The target was a bacterial carrier domain-containing protein, with this sequence: MKHEQLVREFFARNAASSLPEGQDGLDVYYLDAGLIDSFGIVTMISDFESALGITFTAEDMQSYEFQTVGGLIGILDRLAASSAA

The starting binder was an antibody Fv: VH: EVQLQQSGTVLARPGASVKMSCEASGYTSTKYIMHWLKKRPGQGLEWIGTIIPFIGFISYNQRFKGKAKLTAVTSTSTAYMELSSLTNEDSAVYYCTRIYPTDNRYSPITYWGQGTTLTVSS VL: DIQMTQTTSSLSASLGDRVTISCRASQDINNRLTWYQQKPDGTVKLLIYYASNLASGVPSRFSGSGSGTDYSLTISNLEQEDVANYFCQQSLGIVLTFGGGTKLEIK

Backbone model:
Amino acid sequence: MKHEQLVREFFARNAASSLPEGQDGLDVYYLDAGLIDSFGIVTMISDFESALGITFTAEDMQSYEFQTVGGLIGILDRLAASSAA
Amino acid sequence: EVQLQQSGTVLARPGASVKMSCEASGYTSTKYIMHWLKKRPGQGLEWIGTIIPFIGFISYNQRFKGKAKLTAVTSTSTAYMELSSLTNEDSAVYYCTRIYPTDNRYSPITYWGQGTTLTVSS
Amino acid sequence: DIQMTQTTSSLSASLGDRVTISCRASQDINNRLTWYQQKPDGTVKLLIYYASNLASGVPSRFSGSGSGTDYSLTISNLEQEDVANYFCQQSLGIVLTFGGGTKLEIK
């Protein structure tokens, strides 16, 4: 996962509580777990789009993968690879 | 001062669809967070979903996924909610709310629409 | 989902009284607790955010307190205009849940 550190640093700065280390942190449903609220989502999307030069689609944000930390990293990895063209 | 004006009362039959609106007037920014809520008699408010148009984010309560569809038209400052496959359980008052992000994230501006009453009957 | 419980569904009090309305969350919500007032005509007004911060234009006789799972709204020097339904809301994350409300009446 190419963007795990970027995502973990975002949650370290912005979340109400810290992520577990390792795979347990990747399995967290951060939208439901209370780590960030609607203001945090605004910050998250804006920061990642700016940092990586990507654009999230509505389909990405409504996906099951978008609900977990690991799934979010996977979406970022895919979008960053696509925009490199 | 922002005011949220919701569309009027709807009478519908089971199986139909309805699309209701929430229009903002007064000073408005395109950078807003909007929640849709359901209120049935004798029950507390239930969150349907959230739309944040300027970043393209939509999230639904799992209980309403497939039932509700949220959209927005930024140029008219209007949000919409469509409810499909209506049943008697969808009879309720539906509220829109709008929050404008601020530098102080714990001091949001919260605005409420007046509610749209939906009655589903055969 | 985080359940929000207001065990008192209605209160009756006299003008000038101090009343306290309780709200309990099923887990720690880290002060992401908002209080609303819904008047009999149906209009809803923000009273308190982040557990204890008074919203703009709200009289100082309203105050919020609590932390963790237990929160309270206090209305001092009760006035006739305070007749309303008072409900709490948590916003720890994206999923919002609401208390069932406490209807306040003047006897």

The site combined helical target residues, including Ser38, Phe39, Ile41, Val42, Ile45 and Phe66, with loop residues such as Ala16 and Asp37. At the start, CDR-H3 lay against Phe39, CDR-H1 spanned Ser38, Phe39 and Val42, and CDR-H2 covered the hydrophobic surface from Ile41 to Phe66. CDR-L3 reached Ala16, Asp37, Ser38 and Ile41.

Binder residues are marked VH or VL and numbered sequentially along each chain; unmarked residues are the target's. Every structure and effect on binding described here came from computation, not experiment.

## Mutant 1: VH I99T

VH Ile99, in CDR-H3, packed against Phe39. The I99T change was predicted to help binding and was kept. Threonine still met Phe39, so a smaller, more polar branched side chain apparently sufficed, though the contacts did not explain the gain.

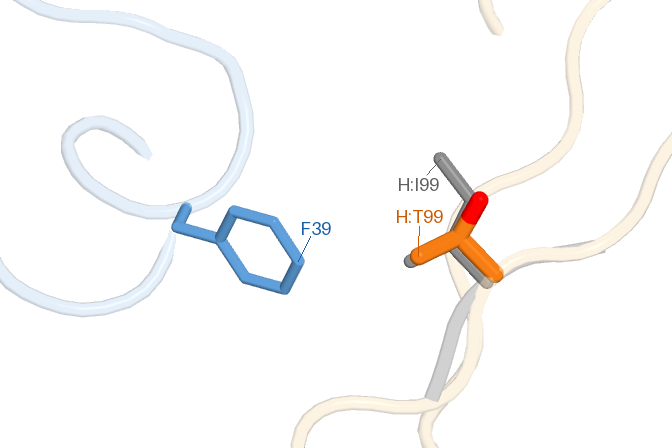
VH I99T beside Phe39, with the old side chain in gray, the new one in orange and target residues in blue. The close-ups each come from a single predicted structure, whose polar contacts are dashed; the text goes by what most predictions agree on, which may be fewer bonds.

## Mutant 2: VH P108K

VH Pro108, also in CDR-H3, rested on Phe39. P108K greatly weakened predicted binding and was dropped. Lysine only grazed Phe39, and although new contacts appeared elsewhere, VH Phe57 lost Phe66, VH Ile55 lost Val42 and VL Ile94 lost Ile41. Proline's rigidity may have held the loop in a shape that seated the whole Fv.

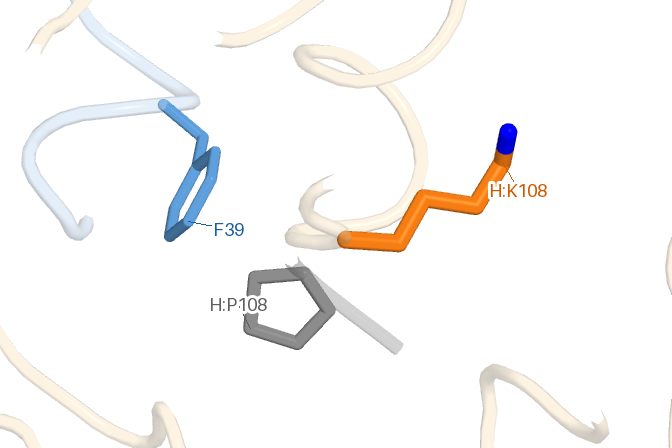
VH P108K with the target's Phe39.

## Mutant 3: VH F57Y and VL G93M

VH Phe57, in CDR-H2, packed against Leu31, Ile41 and Phe66, while VL Gly93, in CDR-L3, brushed Gly34, Ile36 and Asp37. In a word, the prediction for the pair was worse, and by a wide margin. No reliable binding pose emerged, and both were discarded. A hydroxyl in a hydrophobic patch or added bulk at the glycine could have been responsible.

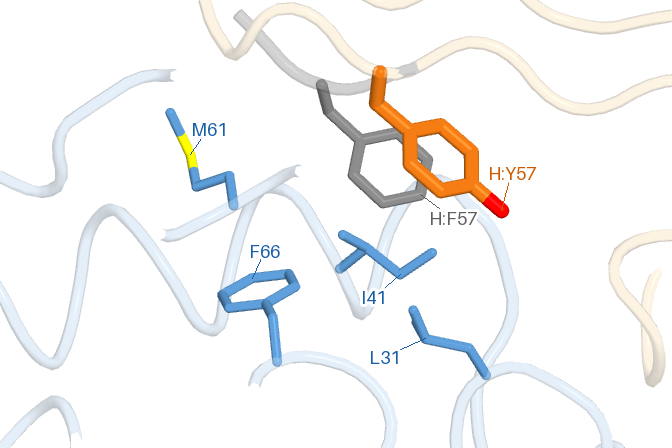
VH F57Y with the target's Leu31, Ile41, Met61 and Phe66.

## Mutant 4: VH F54V

VH Phe54, in CDR-H2, lay on Val42. The binder with F54V was predicted to be weaker than the best design so far and was set aside. Valine made no lasting target contact, probably because it was too short, and VH Thr99 lost Phe39.

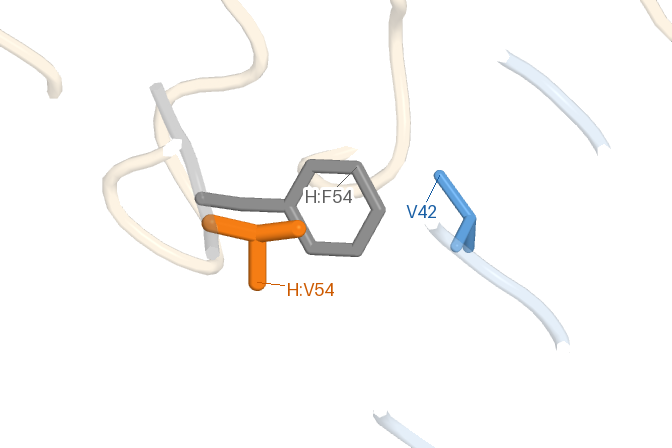
VH F54V with the target's Val42.

## Mutant 5: VH F57V

This time VH Phe57, the ring against Leu31, Ile41 and Phe66, was changed alone. With F57V, predicted binding went down sharply, so phenylalanine stayed. The complex could not be modelled with confidence. Valine is hydrophobic too, which suggested that this patch also required size or shape.

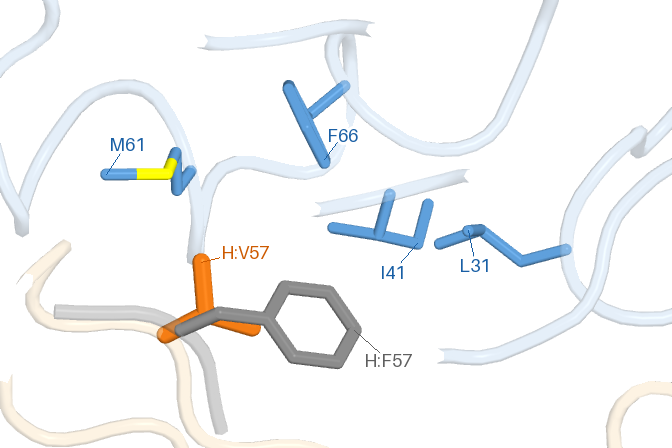
VH F57V, laid onto the earlier design's pose, with Leu31, Ile41, Met61 and Phe66.

## Mutant 6: VH I33N

VH Ile33, in CDR-H1, packed against Ser38, Phe39 and Val42. I33N likely made a far looser binder, according to the model, and was rejected. No dependable pose was found. Burying a polar amide against phenylalanine and valine would cost it hydrogen bonds to water, a plausible reason for the drop.

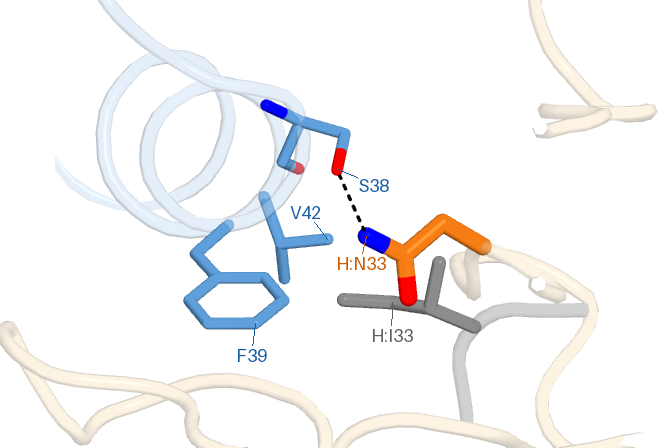
VH I33N with the target's Ser38, Phe39 and Val42.

## Mutant 7: VL N30K

VL Asn30, in CDR-L1, made only glancing contact with Ala16. The N30K change was computed to help binding and joined VH I99T in the best design so far. Lysine packed against Ala16, perhaps because its long, flexible chain could reach the loop while leaving its charge in water.

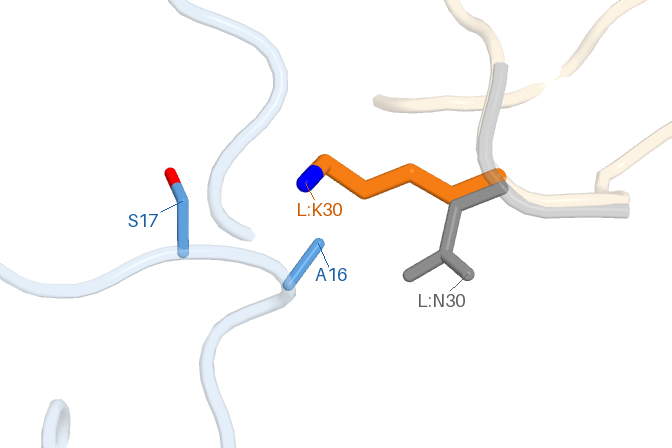
VL N30K with the target's Ala16 and Ser17.

## Mutant 8: VH I55V

VH Ile55, in CDR-H2, touched Ile41, Val42 and Ile45. I55V had essentially no effect on predicted binding and was not kept. Valine retained only Ile45, which VH Phe57 now also reached, perhaps in compensation. Packing on Phe39 thinned, and a salt bridge from VH Arg105 to Asp37 disappeared, without evident cost.

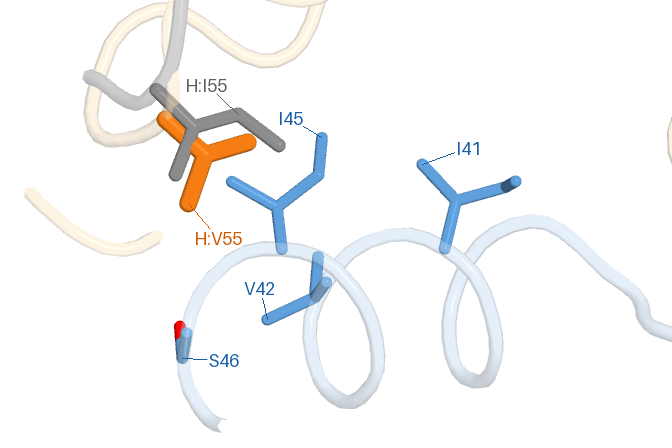
VH I55V with the target's Ile41, Val42, Ile45 and Ser46.

## Mutant 9: VL K30F

VL Lys30 lay against Ala16. The one-word prediction for K30F was neutral, and lysine remained. The ring only skimmed Ala16, and the bridge from VH Arg105 to Asp37 was lost. Neither a positive charge nor close packing therefore seemed essential here, leaving lysine's advantage over asparagine uncertain in origin.

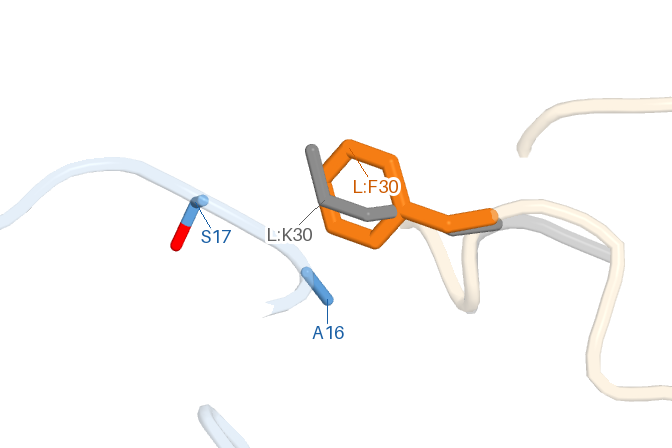
VL K30F with the target's Ala16 and Ser17.

## Mutant 10: VH Y106D

VH Tyr106, in CDR-H3, had no consistent contact with the target. The binder with Y106D was predicted to be much weaker and was discarded. Aspartate made no steady contact either, but VH Arg105 lost its bridge to Asp37, and VL Ile94 lost Asp37 and Ile41. Tyrosine may have supported the loop, or the new negative charge may have suited this acidic target poorly.

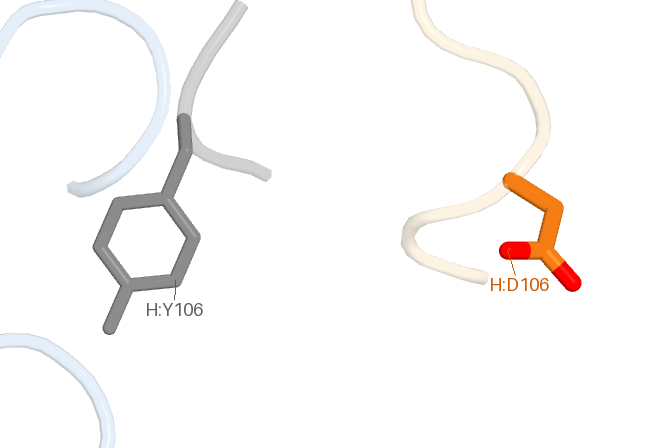
VH Y106D, with the old binder laid onto the new pose and no target residue close enough to draw.

## Mutant 11: VH F54V

VH Phe54 still lay on Val42 when this change recurred, now in a design carrying VL Lys30. Predicted binding again went down, and the ring was retained. Valine again lacked a stable contact, while VH Ile55 lost Val42 and VH Phe57 lost Met61. The ring may have helped to position its CDR-H2 neighbors.

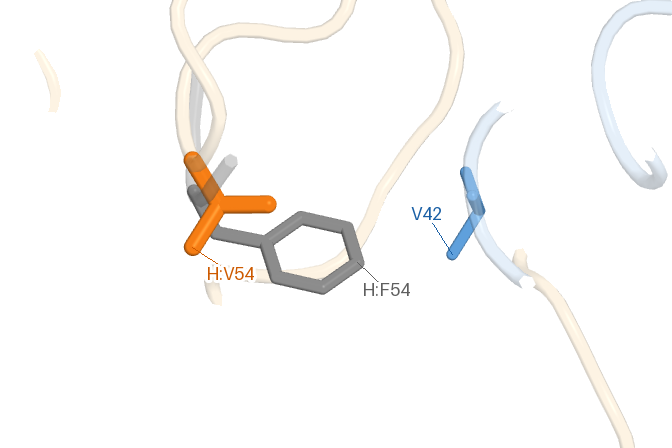
VH F54V with the target's Val42.

## Mutant 12: VH F57S

VH Phe57 now packed against Ile41, Met61 and Phe66. F57S was expected to make a much looser binder than the best design so far and was dropped. Serine held no steady contact, and the pose shifted: VH Phe54 moved onto Ile45 and Met61, while VH Ile55 left Val42 and Ile45. A new salt bridge from VH Lys31 to Glu49 did not make up the loss. As with valine, a small side chain probably could not anchor this patch.

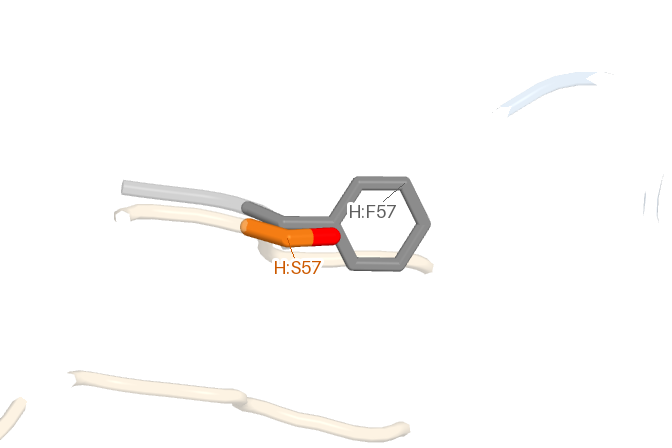
VH F57S, with the old binder laid onto the new pose and no target residue near enough to draw.

## Mutant 13: VH S107I and VL V95R

VH Ser107, in CDR-H3, grazed Phe39, and VL Val95, in CDR-L3, had no regular target contact. Together the changes were predicted to help binding, and both were carried forward. Isoleucine still only grazed Phe39, whereas arginine formed a salt bridge with Asp32. Meanwhile VH Arg105 lost its bridge to Asp37, and VL Ile94 lost Ser38. The new charge pair offered a plausible explanation, but neither change was tested alone.

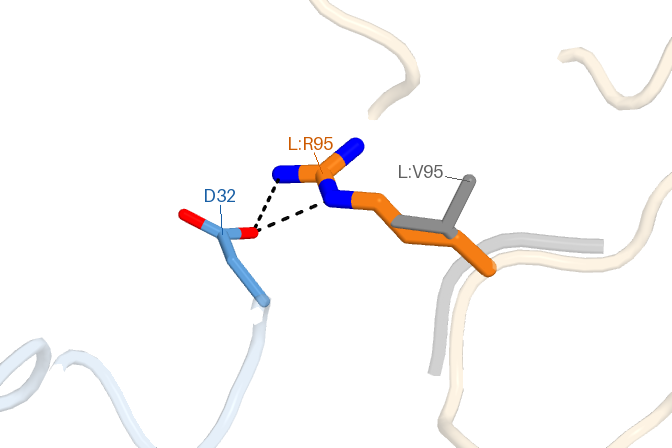
VL V95R with the target's Asp32.

## Mutant 14: VL K30F and VL G93H

VL Lys30 packed against Ala16, and VL Gly93 lay lightly against Gly34, Ile36 and Asp37. The pair severely weakened predicted binding, gave no trustworthy pose and was rejected. Because K30F had been neutral in an earlier background, suspicion fell on G93H. Histidine may have crowded the target loop, or CDR-L3 may have needed glycine's backbone freedom.

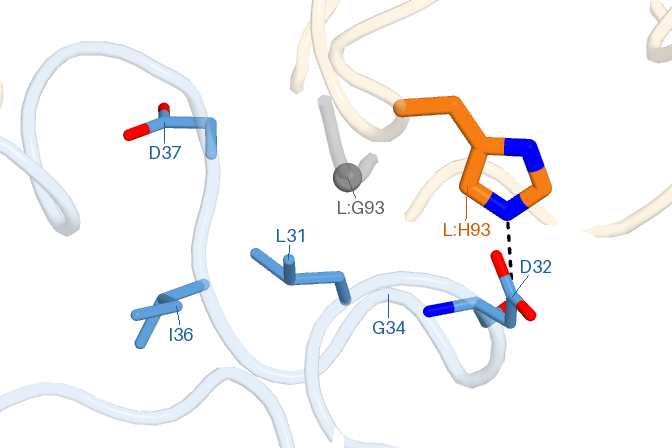
VL G93H with the target's Leu31, Asp32, Gly34, Ile36 and Asp37.

## Mutant 15: VH F54Y

VH Phe54 rested on Val42. Summed up in a word, F54Y was predicted to be neutral, and it was not adopted. Tyrosine touched Val42 only lightly, but VH Arg105 regained Asp37 and VL Ile94 regained Ser38. Set beside valine, this suggested that a large ring mattered more than its exact contact.

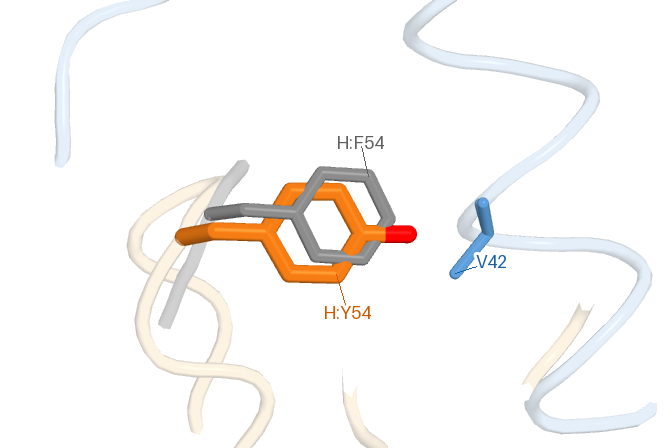
VH F54Y with the target's Val42.

## Mutant 16: VH K31R

VH Lys31, in CDR-H1, had no steady partner on the target. The binder with K31R was computed to be comparable to the best design so far, so lysine stayed. Arginine found no partner either, and exchanging positive charges outside the contact surface presumably altered little.

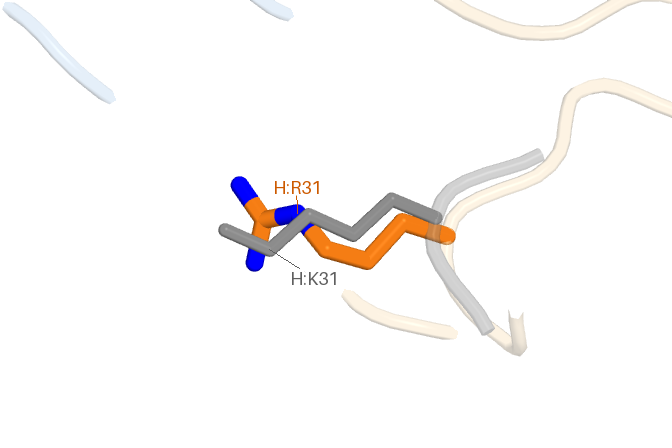
VH K31R, with no target residue close enough to draw.

## Mutant 17: VH I107E

VH Ile107 just brushed Phe39. With I107E, predicted binding went down, and isoleucine was kept. Glutamate made no lasting contact, although VL Arg95 gained packing against Asp32. As with VH Y106D, an acid in CDR-H3 may have been unwelcome near an acidic target.

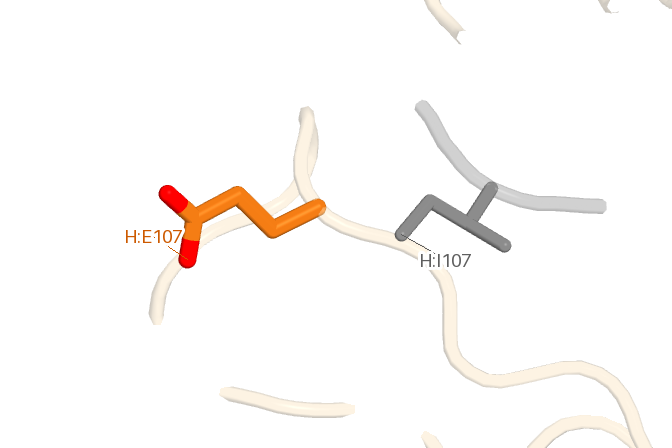
VH I107E, with the old binder laid onto the new pose and no target residue within drawing range.

## The resulting design

The best design overall was mutant 13, carrying VH I99T and S107I with VL N30K and V95R. It was predicted to bind far better than the start, with a confidently modelled interface.

Its sequence was: VH: EVQLQQSGTVLARPGASVKMSCEASGYTSTKYIMHWLKKRPGQGLEWIGTIIPFIGFISYNQRFKGKAKLTAVTSTSTAYMELSSLTNEDSAVYYCTRTYPTDNRYIPITYWGQGTTLTVSS VL: DIQMTQTTSSLSASLGDRVTISCRASQDIKNRLTWYQQKPDGTVKLLIYYASNLASGVPSRFSGSGSGTDYSLTISNLEQEDVANYFCQQSLGIRLTFGGGTKLEIK

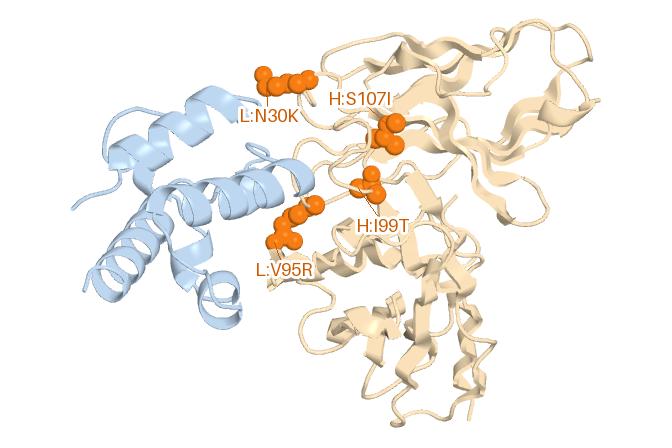
The whole final complex, with the target pale blue, the binder pale orange and side chains that differ from the start as orange spheres.

## What the target wanted

The predictions favored a hydrophobic core: VH Ile33 against Ser38, Phe39 and Val42, and VH Phe57 against Ile41, Met61 and Phe66. Beside Val42 they favored an aromatic ring at VH 54, while VH 55 accepted isoleucine or valine. Near Phe39 they preferred threonine to isoleucine at VH 99, and retained VH Tyr106 and Pro108, possibly for loop shape.

On the VL side, lysine or phenylalanine served at position 30, near Ala16, and VL Ile94 packed against Leu31, Asp37 and Ile41. VL Arg95, paired with Asp32, was favored in combination with VH Ile107.

The predictions argued against small side chains at VH 54 or 57, a polar amide at VH 33, lysine at VH 108 and acids at VH 106 or 107. Bulk at VL Gly93 also looked risky, though it was only ever tried alongside another change.